# Antibody Fv replacements against a Sphingomonas DUF3168 protein

The target is a DUF3168 domain-containing protein from Sphingomonas.

Target sequence: MSMTADLRDRLKAAKVAGGRVFRDEATQGAALPYVILLTASDPRPSTYDGRQALRETRVQFDVYAASRGDADAVADALIAEAEPAGAVGQTRFSRSFVNSSRNRSDKPASGGTTFITSLDLMVWHQPAV

Starting Fv, numbered sequentially along each chain: VH: EVQLQQSGPELVQPGASVKISCKTSGYTSTRIYLHWVKQSHGKSLEWIGGINTRYGSTSYKQSFKDKATLTVDKSSSTAYMELNSLTSEDSAVYYCATQVFDYWGQGTLVTVSA VL: DILLTQSPAILSVSPGERVSFSCRASQSVEDDLHWFQQRINGSPRLLIEYADKLFSGIPSRFSGSGSGTDFTLTINSVESEDIADYYCQQILFSPPTFGSGTKLEIK

Here is the predicted structure of the unmutated complex.
Amino acid sequence: MSMTADLRDRLKAAKVAGGRVFRDEATQGAALPYVILLTASDPRPSTYDGRQALRETRVQFDVYAASRGDADAVADALIAEAEPAGAVGQTRFSRSFVNSSRNRSDKPASGGTTFITSLDLMVWHQPAV
Amino acid sequence: EVQLQQSGPELVQPGASVKISCKTSGYTSTRIYLHWVKQSHGKSLEWIGGINTRYGSTSYKQSFKDKATLTVDKSSSTAYMELNSLTSEDSAVYYCATQVFDYWGQGTLVTVSA
Amino acid sequence: DILLTQSPAILSVSPGERVSFSCRASQSVEDDLHWFQQRINGSPRLLIEYADKLFSGIPSRFSGSGSGTDFTLTINSVESEDIADYYCQQILFSPPTFGSGTKLEIK
């Protein structure tokens, strides 16, 4: 029932990363591509004056893929789905914007290179009701 | 409305190759992963591989890595699967399907004559 | 590869009866399990996505339940048009795999 659970469901319904979207950590052995959602910061106002307070949460999205092209495609679909306003579950999302994007790769001791795109999004949200 | 139109049935000799097409319409295909699936007569469905239709990157089930080649022609919104070195075990219906298997082509029957 | 075991192989029921299809995974696939219908000479048709989400345009007599390793597809009142083979599929692990199928017959 948290905002990040609703955000995961939003991305899965849009078929981002083939429907493989995780909070905090991926299932061991999950197929590529997949996305991991991480809460980077979730500040709370020092004063609360109602039930409809708009909140800002920094969410990091880590896209994992078997090629740079697949990582780019997933990142593009993720941005297109996550930035527009919309209501999902118990969360009302306002229009948000990607703050930063970083590319890297990881070559494990065995297996092929994994391509990673990290997106940093300031997510504006409030309870839907 | 999303539609996937596959090429017609093929009757081929052992050792030959065949190239099956899958044309998409009603759908933005350049960013979409497309899958190919085999169904032998009276048997379940088996994933062959998939292709990123924007960038051409592919993934294959290990048993199909040397059997199937997936390509895409973005200008015609058409994906292709080529099967090589055909044997009677390759006789099946072959399907293309969209990114999460939510839409499927009508199937292409391939018959490899003994 | 993740094995999906469907049981029984054949279900034979009368119109209007409630019927359930079983799918068991060889390891947890969480909620990343889909159900398909395939009528004779037809293509697979997605019915249920993510274990329990009814796909757009599918009649409400279809429902799904389960998570992890044990999943159920239910038709609460079978109609003659439901004569088909039914497959489960997992998408969490590569390769995506399908169950062996259950054939539904109407008496």

Every structure and effect described here comes from computational prediction, not from measurement.

## The light-chain loops and heavy-chain CDR-H2

Mutant 1 combines heavy-chain Tyr55Asn with light-chain Tyr50His. In the parent, meaning the best design so far, heavy-chain Tyr55 lies against target Gly69, Asp72 and Ala73. Light-chain Tyr50 touches target Lys12 and Gly19 and hydrogen-bonds to the Lys12 backbone. Predicted binding moves downward, so the parent stays.

Heavy-chain Asn55 trades its packing for a hydrogen bond to target Asp70, light-chain His50 loses the backbone bond, and heavy-chain Arg54 loses its salt bridge to target Asp76. Either smaller side chain could be responsible.

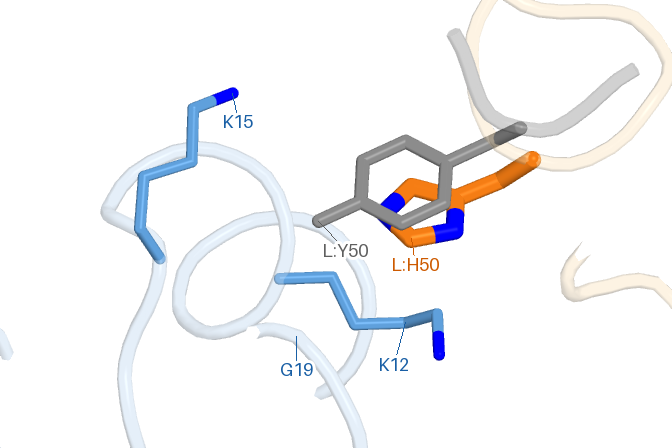
Light-chain Tyr50His, with the old side chain gray, the new one orange, and target Lys12, Lys15 and Gly19 blue. Here and below, any dashes link polar atoms that lie close in one sampled model; the text counts only contacts that most of the models share.

Mutant 2 is light-chain Leu92Pro. The leucine rests on target Phe22 and Thr27, and its backbone hydrogen-bonds to that of target Ala31. I'd call this a heavy loser for predicted binding, and it is dropped. No reliable pose emerges, but proline lacks a backbone NH and restricts loop shape, which could disrupt the pairing with the target.

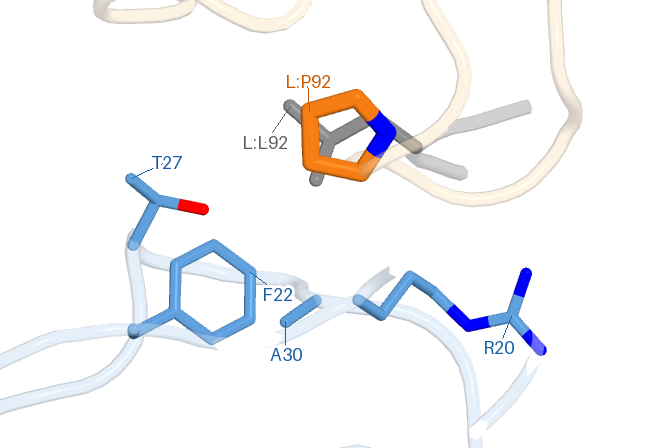
Light-chain Leu92Pro beside target Arg20, Phe22, Thr27 and Ala30.

Mutant 3 pairs light-chain Asp32Glu and Leu92Tyr, changing that same leucine and an aspartate that forms a salt bridge with target Lys12. This variant is expected to bind far more weakly than the parent, which stays. Its placement is too uncertain to read contacts from, so I can't separate the longer acid's effect from the bulkier ring's.

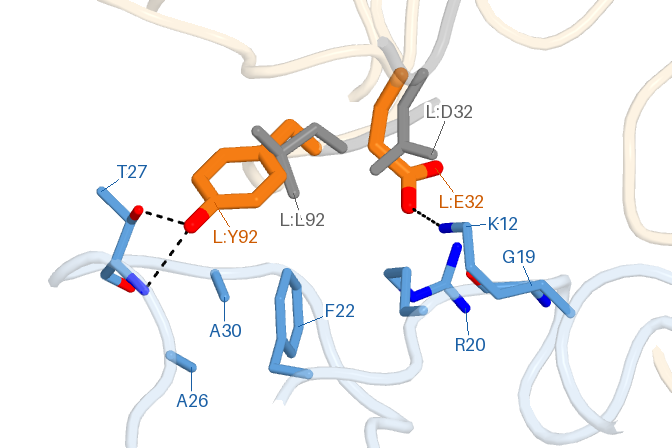
Light-chain Leu92Tyr and Asp32Glu near target Lys12, Arg20, Phe22 and Thr27.

## Around target Asp70 and Thr27

Mutant 4 carries heavy-chain Tyr33Phe and Ser57Ala. The tyrosine only grazes target Asp70, while the serine hydrogen-bonds to it. When you put both replacements in, predicted affinity rises, and this becomes the parent.

Heavy-chain Phe33 now sits against target Asp70, while heavy-chain Ala57 just brushes target Ser67 and Asp70. Light-chain Glu30 also gains packing against target Thr27. Losing a hydroxyl may let the ring settle closer, though this mutant alone can't assign the credit.

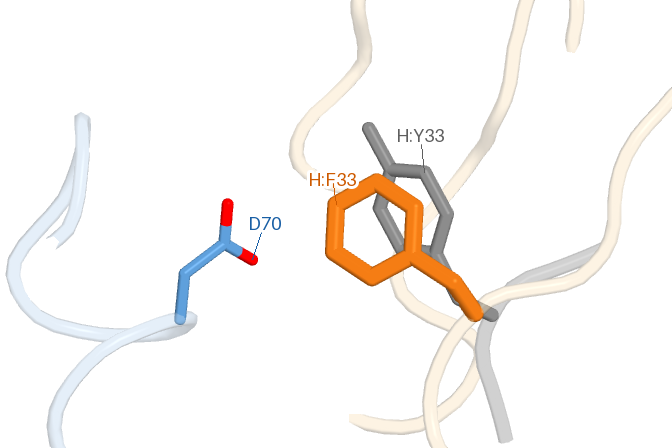
Heavy-chain Tyr33Phe beside target Asp70.

Mutant 5 makes light-chain Ile91Leu and Leu92Phe. The isoleucine's backbone hydrogen-bonds to target Arg20, and the original leucine contacts target Phe22, Thr27 and Ala31. I'm flagging this pair as much looser than the parent in the prediction, and neither replacement is kept.

Both backbone bonds survive, and the new ring also reaches target Ala30. However, light-chain Asp32 loses its salt bridge to target Lys12, light-chain Asp31 leaves target Arg8 to take it over, and light-chain Glu30 loses its packing. The reshaped CDR-L3 may be displacing neighbouring CDR-L1.

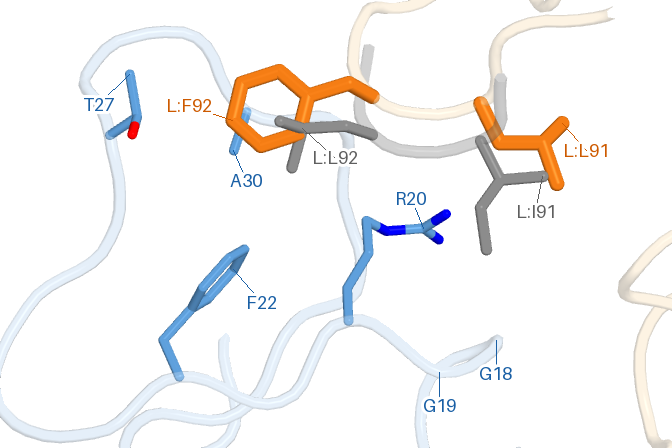
Light-chain Leu92Phe and Ile91Leu near target Arg20, Phe22, Thr27 and Ala30.

Mutant 6 introduces heavy-chain Ile32Pro and light-chain Glu30Pro. The isoleucine leans on target Ala73, and the glutamate both packs against and hydrogen-bonds to target Thr27. With these prolines, the modelled Fv may well bind just as before, so the parent stays.

Both positions lose most or all of their contact, and the pose shifts. Heavy-chain Phe33 and Asn52 let go of target Asp70, while heavy-chain Thr30 moves from target Ala77 to Ala80. Heavy-chain Arg31 gains packing against target Ala14 and a salt bridge to target Glu81, which plausibly offsets the losses.

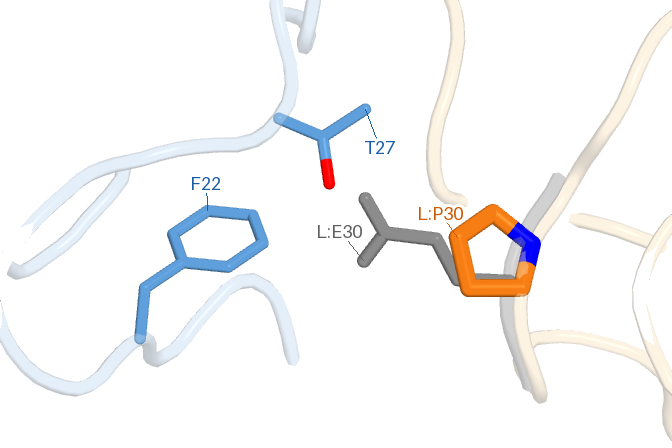
Light-chain Glu30Pro beside target Phe22 and Thr27.

## Heavy-chain CDR-H2 and CDR-H3

Mutant 7 is heavy-chain Ala57Leu, at an alanine that skims target Ser67 and Asp70. Predicted binding heads sharply downward, and the replacement is dropped. Leucine adds no real contact, while heavy-chain Tyr55 comes away from target Asp72 and Ala73 and light-chain Glu30 loses its packing. A bulky hydrophobic group probably fits poorly beside this polar patch and disturbs its own loop.

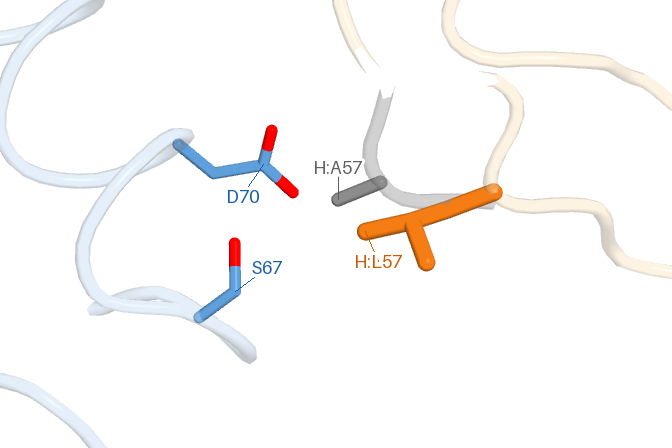
Heavy-chain Ala57Leu beside target Ser67 and Asp70.

Mutant 8 is heavy-chain Val100Pro, where valine nestles against target Lys15 and Gly18. I'd call it neutral for predicted binding, and the parent stays. Proline, similarly compact and nonpolar, keeps both contacts. Heavy-chain Gln99 loses its hydrogen bond to the target Lys15 backbone, but heavy-chain Phe33 gains contact with target Ala73, perhaps an even trade.

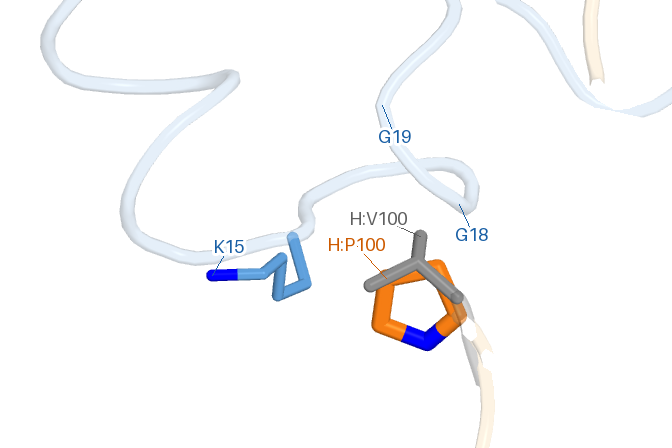
Heavy-chain Val100Pro beside target Lys15, Gly18 and Gly19.

## Target Lys12 to Ala31, and the Ser67 edge

Mutant 9 is light-chain Asp32Phe, replacing the salt-bridge partner of target Lys12. The variant is predicted to bind more strongly than the parent, and takes its place.

The ring lies across target Lys12, Gly19 and Arg20, and light-chain Asp31 switches its salt bridge from target Arg8 to Lys12. Light-chain Tyr50 gains contact with target Lys15 and moves its hydrogen bond to the target Gly18 backbone, while light-chain Leu92 leaves target Phe22. Lysine and arginine have long hydrocarbon stems, so the likely benefit is covering those while a neighbour still pairs with the lysine's charge.

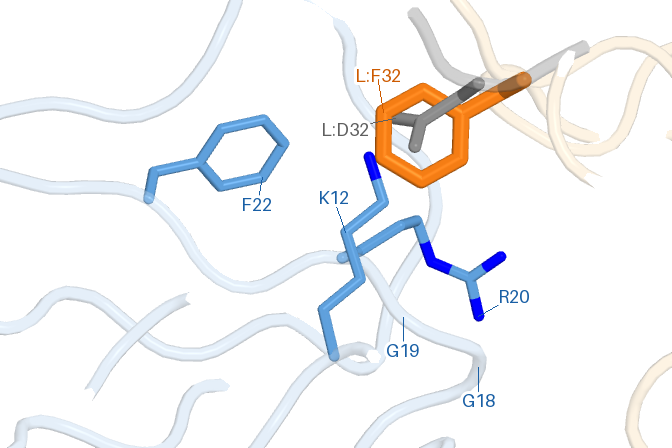
Light-chain Asp32Phe among target Lys12, Gly18, Gly19, Arg20 and Phe22.

Mutant 10 is light-chain Glu30Gln, at the glutamate that rests on and hydrogen-bonds to target Thr27. When you put it in, computed affinity falls, so glutamate stays. Glutamine keeps the hydrogen bond but not the packing. That loss or the missing charge may matter in this pose, although the shifted mutant 6 managed without either.

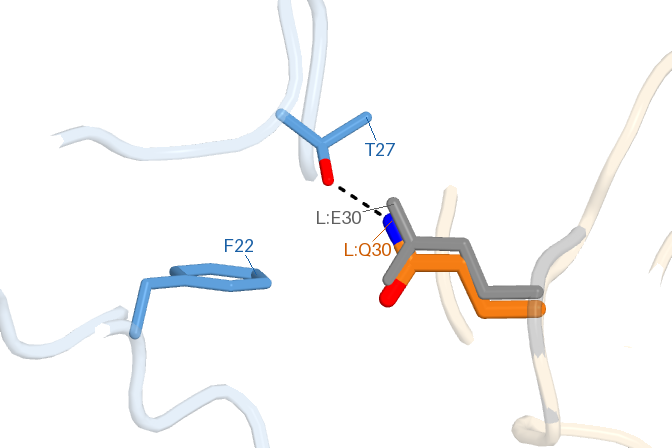
Light-chain Glu30Gln beside target Phe22 and Thr27.

Mutant 11 is light-chain Leu92Trp. In this parent, the leucine touches target Arg20 and retains its backbone bond to target Ala31. I'm flagging a much looser predicted complex, and the parent stays.

Tryptophan keeps that bond and spreads over target Phe22, Thr27, Gly29 and Ala30, and heavy-chain Tyr55 gains a hydrogen bond to target Asp76. Yet light-chain Glu30 loses its hydrogen bond, and light-chain Phe32 and Tyr50 both lift off target Lys12. As in mutant 5, a ring here seems to gain contacts at its neighbours' expense.

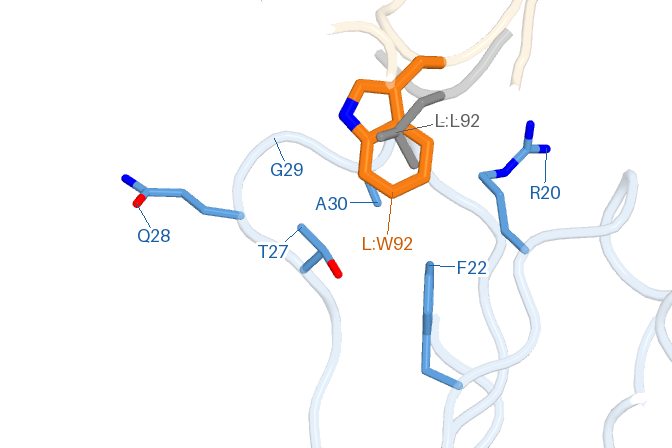
Light-chain Leu92Trp near target Arg20, Phe22 and Thr27 through Ala30.

Mutant 12 combines heavy-chain Arg31Gly with light-chain Phe32Thr. The arginine sits near the like charge of target Lys15, and the phenylalanine covers target Lys12, Gly19 and Arg20. With these replacements, the Fv is expected to bind far less avidly, and both are dropped.

Neither new residue holds a steady contact, and light-chain Tyr50 and Leu92 slip back toward their starting arrangements. Losing the ring probably outweighs any relief of charge repulsion, but the glycine may carry its own cost.

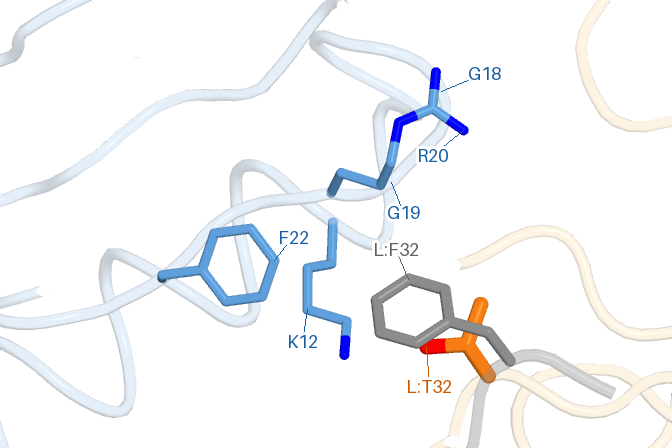
Light-chain Phe32Thr with target Lys12, Gly18, Gly19, Arg20 and Phe22.

Mutant 13 joins heavy-chain Ala57Leu, at the light contact with target Ser67 and Asp70, to light-chain Phe32Leu, at the ring over target Lys12, Gly19 and Arg20. The predicted direction for binding is steeply downward, so the parent stays.

Both leucines make only glancing contact. Heavy-chain Arg54 loses its salt bridge, and heavy-chain Tyr55 leaves target Asp72. Light-chain Tyr50 and Leu92 recover some starting contacts, evidently without compensating. Since heavy-chain Ala57Leu was already very costly alone, the light-chain replacement's share is unclear.

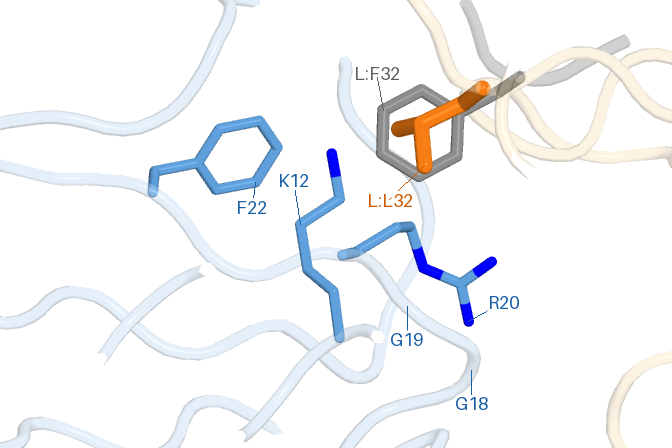
Light-chain Phe32Leu with target Lys12, Gly18, Gly19, Arg20 and Phe22.

Mutant 14 is heavy-chain Ala57Ser, restoring the starting residue where alanine scarcely reaches target Ser67 and Asp70. I'd call it neutral for predicted binding, and alanine stays. Serine hydrogen-bonds to both target residues, but those bonds may merely replace ones to water. This suggests that heavy-chain Tyr33Phe supplied the gain in mutant 4, although the light chain has changed since.

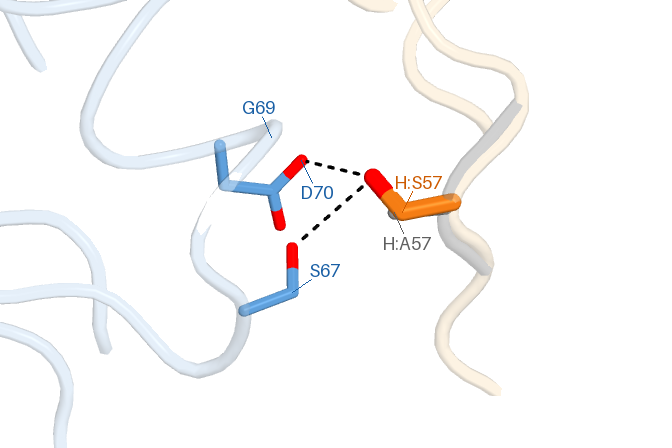
Heavy-chain Ala57Ser beside target Ser67, Gly69 and Asp70.

## The whole interface

The best design is mutant 9, carrying heavy-chain Tyr33Phe and Ser57Ala plus light-chain Asp32Phe. Its interface is confidently modelled, and its predicted binding is far better than the starting Fv's.

Its sequence: VH: EVQLQQSGPELVQPGASVKISCKTSGYTSTRIFLHWVKQSHGKSLEWIGGINTRYGATSYKQSFKDKATLTVDKSSSTAYMELNSLTSEDSAVYYCATQVFDYWGQGTLVTVSA VL: DILLTQSPAILSVSPGERVSFSCRASQSVEDFLHWFQQRINGSPRLLIEYADKLFSGIPSRFSGSGSGTDFTLTINSVESEDIADYYCQQILFSPPTFGSGTKLEIK

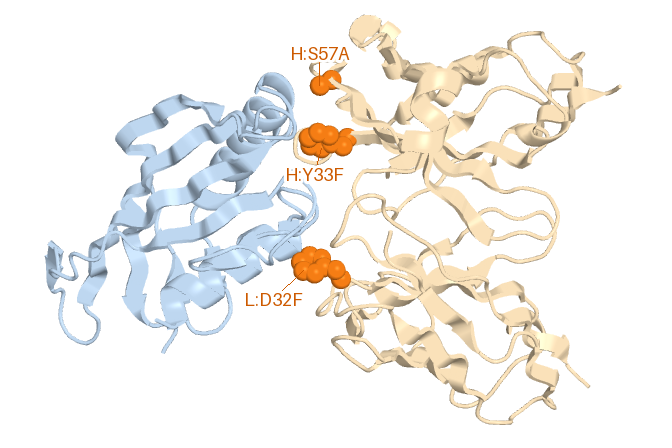
The whole complex, with the target pale blue, the Fv pale orange, and side chains that differ from the start as orange spheres.

On the light chain, the predictions favor phenylalanine at position 32, covering target Lys12, Gly19 and Arg20 alongside light-chain Tyr50. Light-chain Asp31 and Glu49 supply the acids for target Lys12 and Lys15. Glutamate is preferred to glutamine at light-chain position 30. Light-chain position 92 is best left as leucine, since every mutant with proline or an aromatic there fares far worse, even when that residue touches more of the target.

On the heavy chain, the predictions favor Phe33 against target Asp70 and Val74, and a compact valine or proline at position 100. Heavy-chain position 57 should stay small, with alanine or serine tolerated and leucine to be avoided. Heavy-chain Tyr55 and Arg54 also look worth preserving, because several mutants with weaker predicted binding lose their contacts with the target helix from Gly69 to Asp76.